The target was a cupin type-2 domain-containing protein from Chloroflexota, possibly a single domain of it.

Target sequence: MVIKTLEEAKKMEPQYVWNIAEVVKNNPIPDDRKLTRTFLVDSKYCTALVVQAQPQKEPFIHIHKEHDEFLYILEGEGWAYIGDQKLEVKPGDLVYCPAGMEHGFFMPVKGVRLSIYGPPFDREHPDRVVPSGKDLV

Starting nanobody, numbered sequentially along the chain: QVQLVESGGGLVQAGGSLRLSCVVSGSISSINSVGWYRQAPGKQRELVAAIFSSGSIYYVDSVKGRFTISKDNAKKTVYLQMNSLKPEDTADYFCNLVLRTSRGLEVWGQGTQVTVSS

This is the structural model for those sequences.
Amino acid sequence: MVIKTLEEAKKMEPQYVWNIAEVVKNNPIPDDRKLTRTFLVDSKYCTALVVQAQPQKEPFIHIHKEHDEFLYILEGEGWAYIGDQKLEVKPGDLVYCPAGMEHGFFMPVKGVRLSIYGPPFDREHPDRVVPSGKDLV
Amino acid sequence: QVQLVESGGGLVQAGGSLRLSCVVSGSISSINSVGWYRQAPGKQRELVAAIFSSGSIYYVDSVKGRFTISKDNAKKTVYLQMNSLKPEDTADYFCNLVLRTSRGLEVWGQGTQVTVSS
Repeated sequence: MVIKTLEEAKKMEPQYVWNIAEVVKNNPIPDDRKLTRTFLVDSKYCTALVVQAQPQKEPFIHIHKEHDEFLYILEGEGWAYIGDQKLEVKPGDLVYCPAGMEHGFFMPVKGVRLSIYGPPFDREHPDRVVPSGKDLV
Repeated sequence: QVQLVESGGGLVQAGGSLRLSCVVSGSISSINSVGWYRQAPGKQRELVAAIFSSGSIYYVDSVKGRFTISKDNAKKTVYLQMNSLKPEDTADYFCNLVLRTSRGLEVWGQGTQVTVSS
């Protein structure tokens, strides 16, 4: 949704402020899902969403060829894989995943992350390459 | 160079106990996390227990209440106390460290075999 003028904003009645804890409360991850994405906004330049993930048994590594991704950790502990590095992450950490670089997480506990993509993410043609071939869905 | 050497594995009857040790040698400036993994024949390696830098401890559900991870920083040793052992605990057990360096580094030991007979 792209808003160009105040008059357009008044007609569209868009949301500008989210409380992430309330987003999680209102969109709980189902027990039979490994991961869910709750999209908050697609702007001209970025996409913002909340990711909820069930405990993992193994790392999940992927690539976004044409998108930078920033992830703010709200809940969970574990490790981020960024290129050839493995780094512990915890609530309050910001993780930078450059376009074209292998990255992912291994969190053996439930996780909640705020994810921001730049440029906007195409949900119908997701820019996600999984070298192992095993996507989390 | 950092090396990990596990010991304490062996053959034990179901219901028995073993204590695994992982001695860290070499030059080491900082550690983010320490953990124990296991791998049974034909299966993928799984995280069994970890101590995070926060002090929080994780256990996989199948070992909760039976296994205890601990560390002794003075001895540079990580322990896994395994009580009430079951045949399904049979596996190679590996110690793991994640080091804080300019590039982040993960170090593994060579493993120690635990075999639990019924």

All structures and effects described here came from computation, and none was measured in the laboratory.

The first step combined N32S, Y58A and G104P and was predicted to be harmless, with no real gain, so the starting nanobody remained the current lead. In CDR1, Ser32 hydrogen-bonded to the target's Glu88, where asparagine had only rested against it. In CDR2, Ala58 scarcely reached the target's Pro108 and Val109, which the tyrosine ring had covered. In CDR3, Pro104 lost glycine's faint contacts while Leu105 settled against target Gln85. Gains and losses may have cancelled.

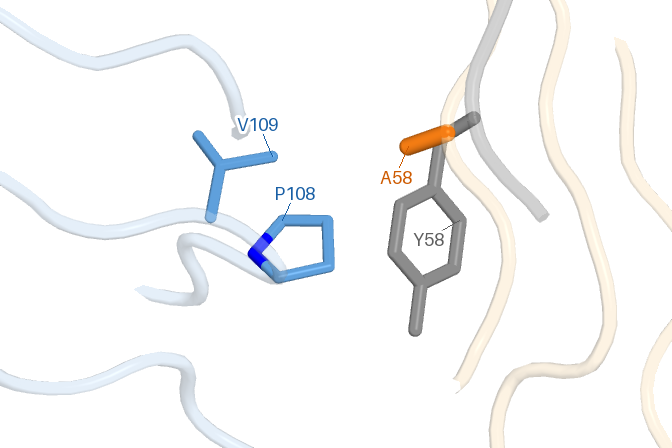
Y58A beside target Pro108 and Val109, with the old side chain gray, the new one orange and target residues blue. Throughout, dashed lines are the polar contacts of just the one model drawn; only those that persist from model to model count as bonds in the text.

S53R with Y58M, both in CDR2, had a strongly negative predicted effect. Ser53 had hydrogen-bonded to target Glu88 through both backbone and side chain, and Tyr58 had lain against target Pro108 and Val109. The variant could not be placed reliably, leaving its contacts unknown.

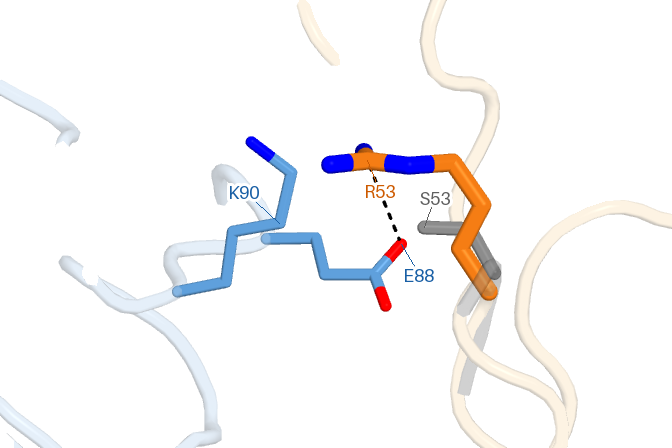
S53R near target Glu88 and Lys90.

The CDR3 pair R103N and E106D was predicted to be helpful and became the current lead. Asn103 gave up arginine's salt bridge to target Asp84 and only grazed Gln85, while Asp106 kept glutamate's packing and salt bridge with target Lys86. The shorter acid may have held that lysine more snugly, but neither substitution was tested alone.

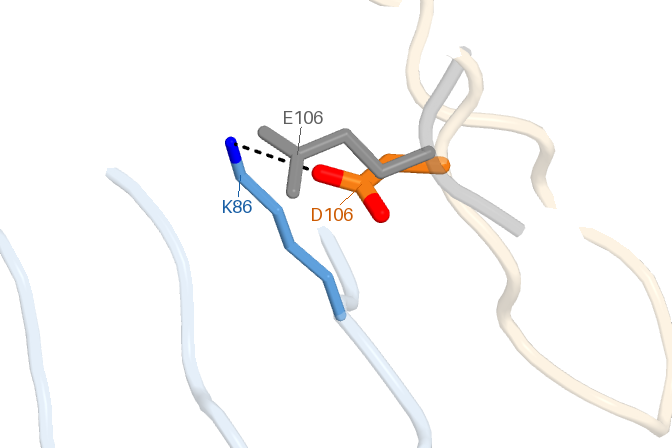
E106D beside target Lys86.

Adding R100F, N103D and L105I was predicted to be harmful. Neither residue at binder position 100 made lasting contact, Asp103 still brushed target Gln85, and Ile105 lost leucine's light touch on target Asp84 and Lys86. These small shifts explained little, although a more negative CDR3 may have suited the neighbourhood of Asp84 poorly.

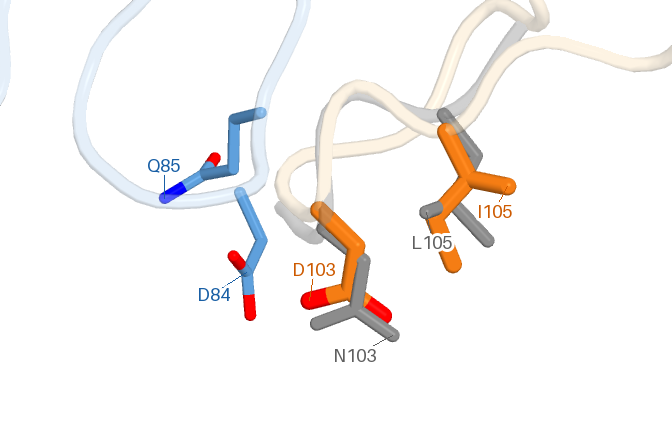
N103D and L105I with target Asp84 and Gln85.

For S33F, S53G and G104D, the predicted effect was strongly negative. In the current lead, Ser33 hydrogen-bonded to target Trp79, Ser53 to target Glu88, and the Gly104 backbone to that of target Lys86. The step thus altered a bonding residue in every CDR, and no dependable binding arrangement emerged to show which mattered most.

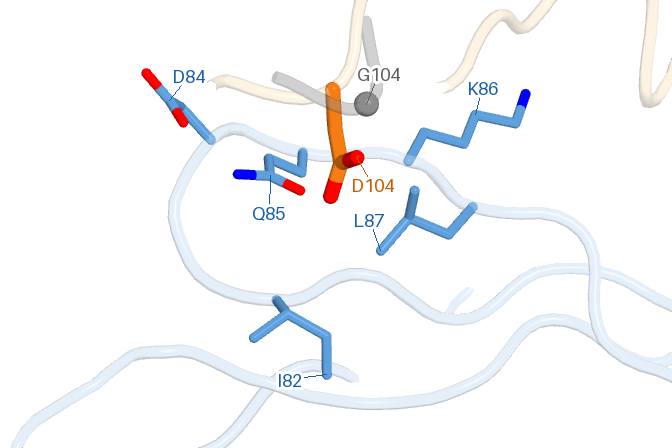
G104D, with the variant laid onto the earlier design's pose, near target Ile82, Asp84, Gln85, Lys86 and Leu87.

S33V with G104E was also predicted to be very harmful. The binder's Ser53 was spared, yet the variant's placement was again uncertain. Valine lacks the hydroxyl that Ser33 offered target Trp79, and glutamate may have hindered the backbone shape that let Gly104 pair with target Lys86.

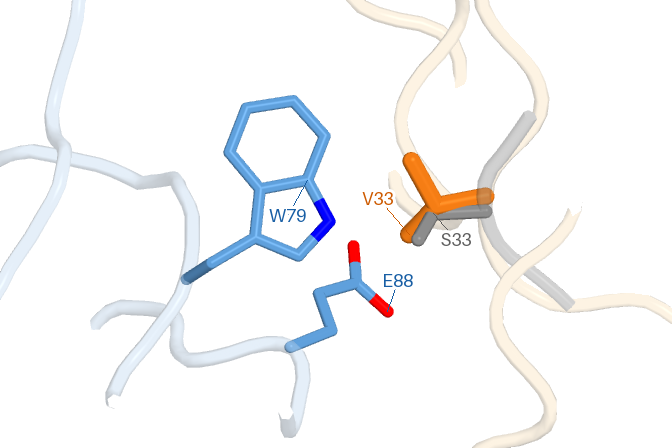
S33V beside target Trp79 and Glu88.

T101R and G104L together had a large negative predicted effect. Arg101 lost threonine's slight contact with target Leu87, and Leu104 lost the backbone hydrogen bond to target Lys86, although Leu105 gained packing against target Gln85. Glycine's flexibility may have helped this version of CDR3 lie along the target strand.

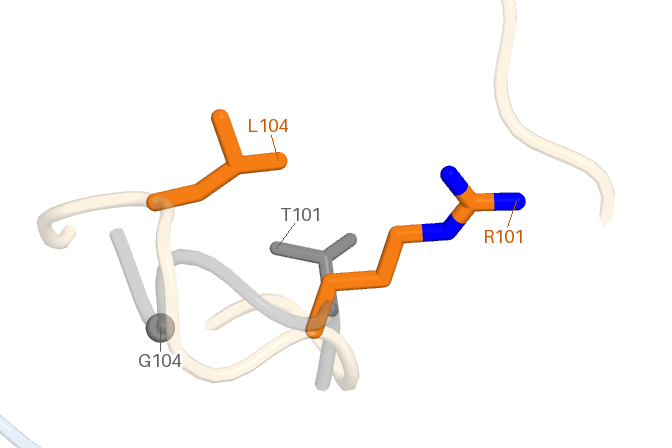
G104L and T101R, with the old binder laid onto the new pose.

The single substitution L105K was predicted to be helpful and was carried forward into the current lead. Leucine had only skimmed target Asp84 and Lys86, whereas lysine formed a salt bridge with Asp84. A complementary charge in place of an underused hydrophobic side chain plausibly explained the gain. Elsewhere, the binder's Ser33 added a backbone hydrogen bond to target Glu88, and its Val98 met target Leu87.

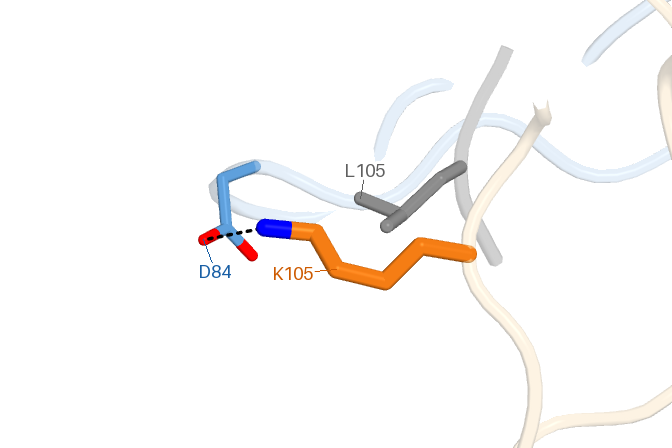
L105K beside target Asp84.

The next step, S53R with T101R, was predicted to be harmful. Arg53 bonded to target Glu88 through its backbone instead of serine's hydroxyl, and brought a positive charge close to target Lys90, a likely source of repulsion. Arg101, like threonine, hardly reached target Leu87. The contacts just gained by the binder's Ser33 and Val98 disappeared.

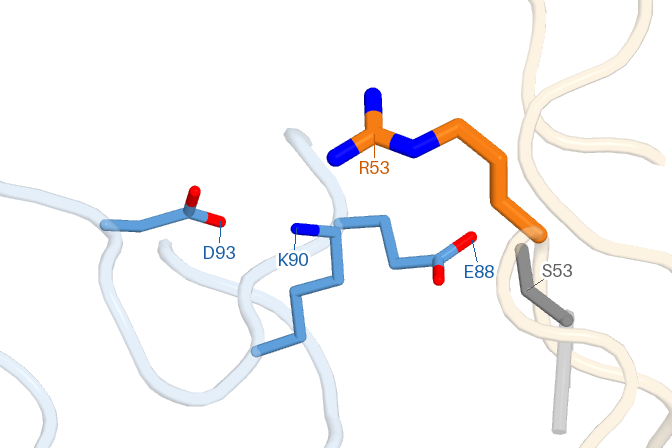
S53R among target Glu88, Lys90 and Asp93.

F52Y alone had a strongly negative predicted effect. In CDR2, Phe52 had nestled against target Glu77, Gly78, Trp79 and Pro108; tyrosine left Gly78 and Pro108 and met Glu88. The binder also lost hydrogen bonds from Ser54 and Ser56 to target Glu77, and from the Ser33 backbone to target Glu88. The site apparently could not accommodate an extra hydroxyl without disturbing its neighbours.

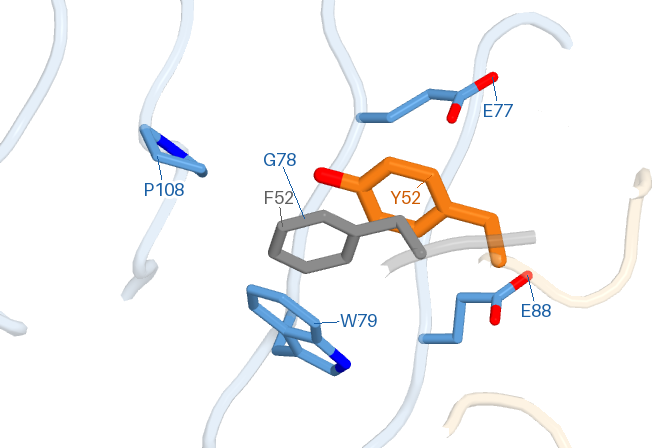
F52Y with target Glu77, Gly78, Trp79, Glu88 and Pro108.

The predicted effect of I31S, S56R and N103R was positive, and this variant became the current lead. Arg56 replaced serine's hydrogen bond to target Glu77 with a salt bridge, and its long side chain lay against Glu77 and Val109. Binder position 31 stayed out of contact, and the restored Arg103 just reached target Gln85. Lys105 gained packing against target Asp84, while Phe52 left target Glu77. Arg56 offered the most visible explanation, but its contribution was not isolated.

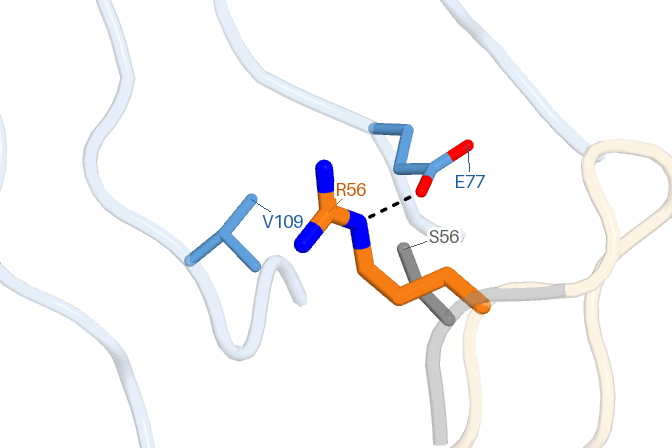
S56R beside target Glu77 and Val109.

Combining N32S, V34I and S53T was predicted to be harmful. Binder position 32 still only grazed target Glu88, position 34 stayed off the interface, and Thr53 kept serine's hydrogen bonds to Glu88 while adding packing. Other contacts were reshuffled, with losses including a salt bridge from framework Asp61 to target Lys57, but no clear cause stood out.

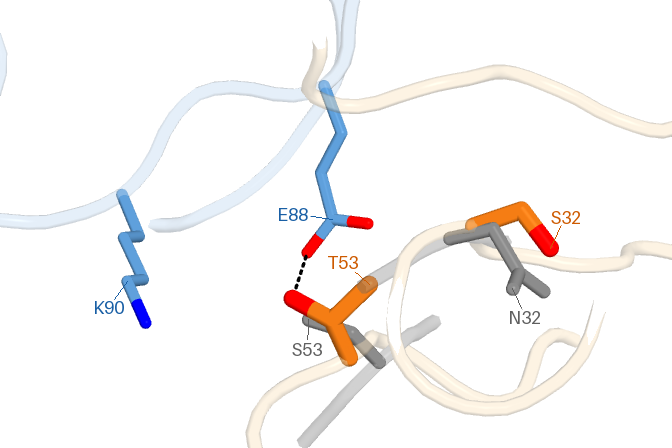
S53T and N32S near target Glu88 and Lys90.

I57T was predicted to be harmless but brought no advantage, and it was not kept. Neither side chain at this CDR2 position engaged the target steadily, and the binder's Phe52 merely traded contact with target Glu88 for Glu77.

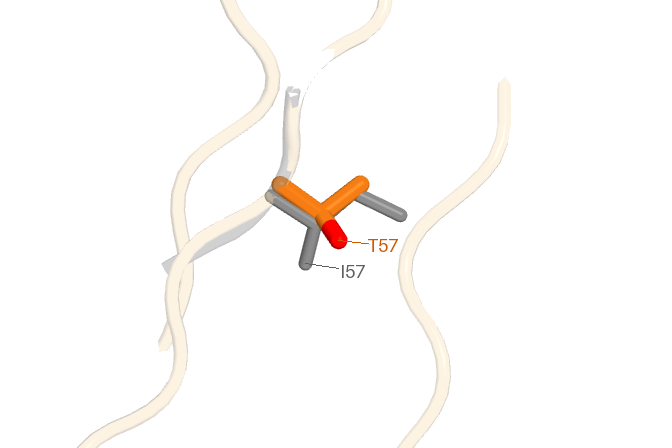
I57T in the binder.

V34I and S53T, this time without N32S, had a strongly negative predicted effect. Ile34 again made no stable contact, Thr53 preserved the bonds to target Glu88 and packed against it, and the binder's Arg100 gained a hydrogen bond to that residue's backbone. The contacts did not explain the loss, or why including N32S had softened it.

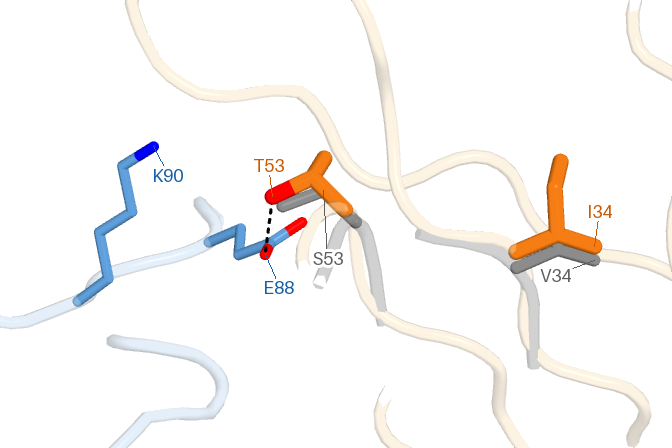
S53T and V34I near target Glu88 and Lys90.

V98M, R100K and G104I, all in CDR3, were predicted to be very harmful. Val98 had fitted against target Trp79, Lys86, Leu87 and Glu88. Arg100 had formed a salt bridge with target Asp93 despite the nearby positive charge of Lys90, while Gly104 by now made only glancing contacts. With no trustworthy model of the new complex, the damage could not be apportioned.

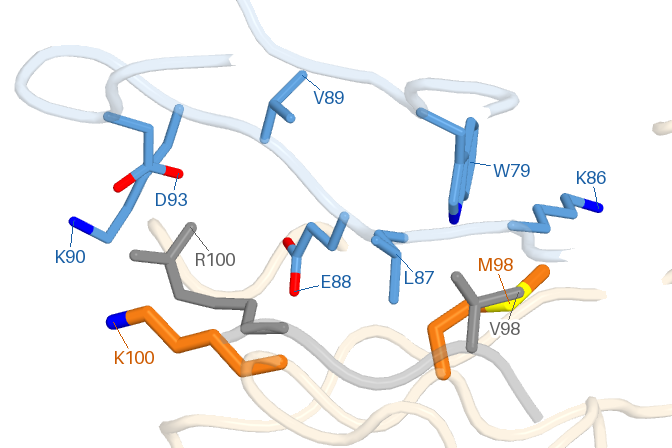
R100K and V98M with target Trp79, Lys86 through Lys90, and Asp93.

For L99E, R100D and S102F, the predicted effect was sharply negative. Glu99 lost leucine's backbone pairing with target Glu88, Asp100 lost arginine's packing and its salt bridge to target Asp93, and Phe102 only brushed target Gln85. The new acids may have been repelled by Glu88 and Asp93, pushing CDR3 away.

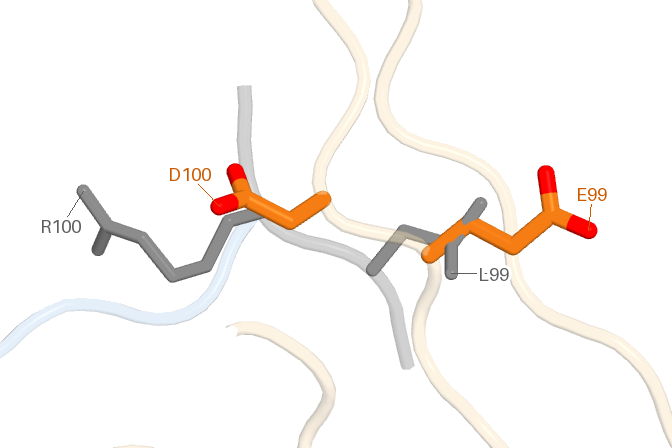
R100D and L99E, with the old binder laid onto the new pose.

S33A, N96E and L99I were likewise predicted to be very harmful. Ser33 had hydrogen-bonded to target Trp79 and Glu88, Asn96 to target Lys86, and Leu99 to the backbone of target Glu88. Alanine removed a hydroxyl, glutamate added length and charge, and isoleucine moved a branch nearer the backbone. Any of these could have contributed, and the variant's position on the target remained unresolved.

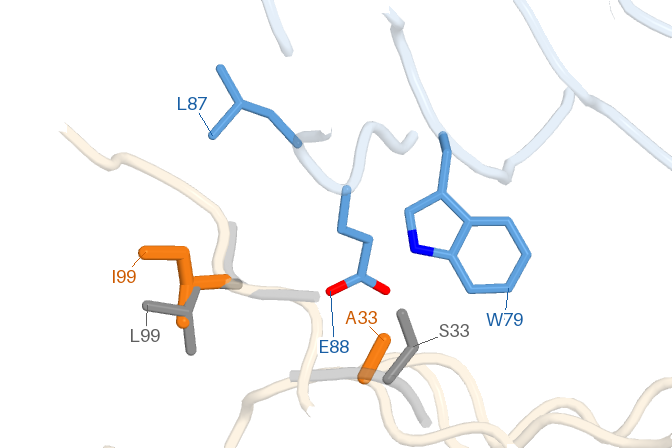
S33A and L99I with target Trp79, Leu87 and Glu88.

The best design overall carried I31S, S56R, L105K and E106D, with position 103 returned to its original arginine. It was predicted to be far better than the starting nanobody, and its interface was modelled with confidence.

Final sequence: QVQLVESGGGLVQAGGSLRLSCVVSGSISSSNSVGWYRQAPGKQRELVAAIFSSGRIYYVDSVKGRFTISKDNAKKTVYLQMNSLKPEDTADYFCNLVLRTSRGKDVWGQGTQVTVSS

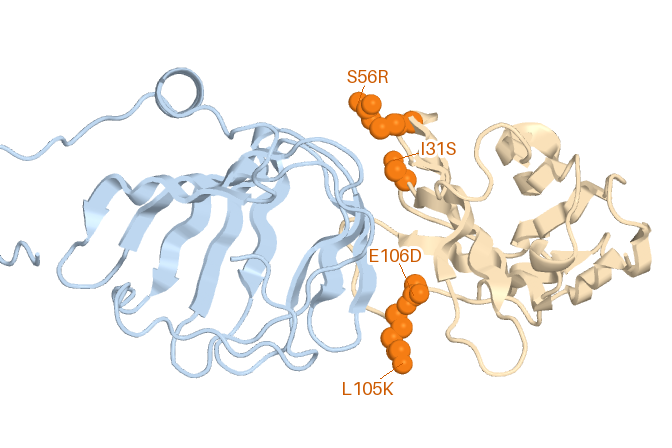
The whole final complex, with the target pale blue, the binder pale orange and side chains that differ from the start as orange spheres.

The predictions favored a binder that surrounded the target's Trp79 with nonpolar and aromatic side chains: Tyr37, Leu47, Ala50, Phe52 and Val98, with Tyr58 covering target Phe106 and Pro108 nearby. The target's Glu88 was best served by small hydroxyl-bearing serines at binder positions 33 and 53 and by the backbone of Leu99. Around this core, the favored design matched charges, placing Arg56 at target Glu77, Lys105 near target Asp84, Arg100 at target Asp93, Asp106 at target Lys86 and Asp61 at target Lys57.

The clearest substitution to avoid was tyrosine at binder position 52. On evidence from combined substitutions only, the predictions also disfavored replacing Ser33 or Ser53, putting acids at positions 99 and 100, and replacing Gly104 once its backbone had paired with the target.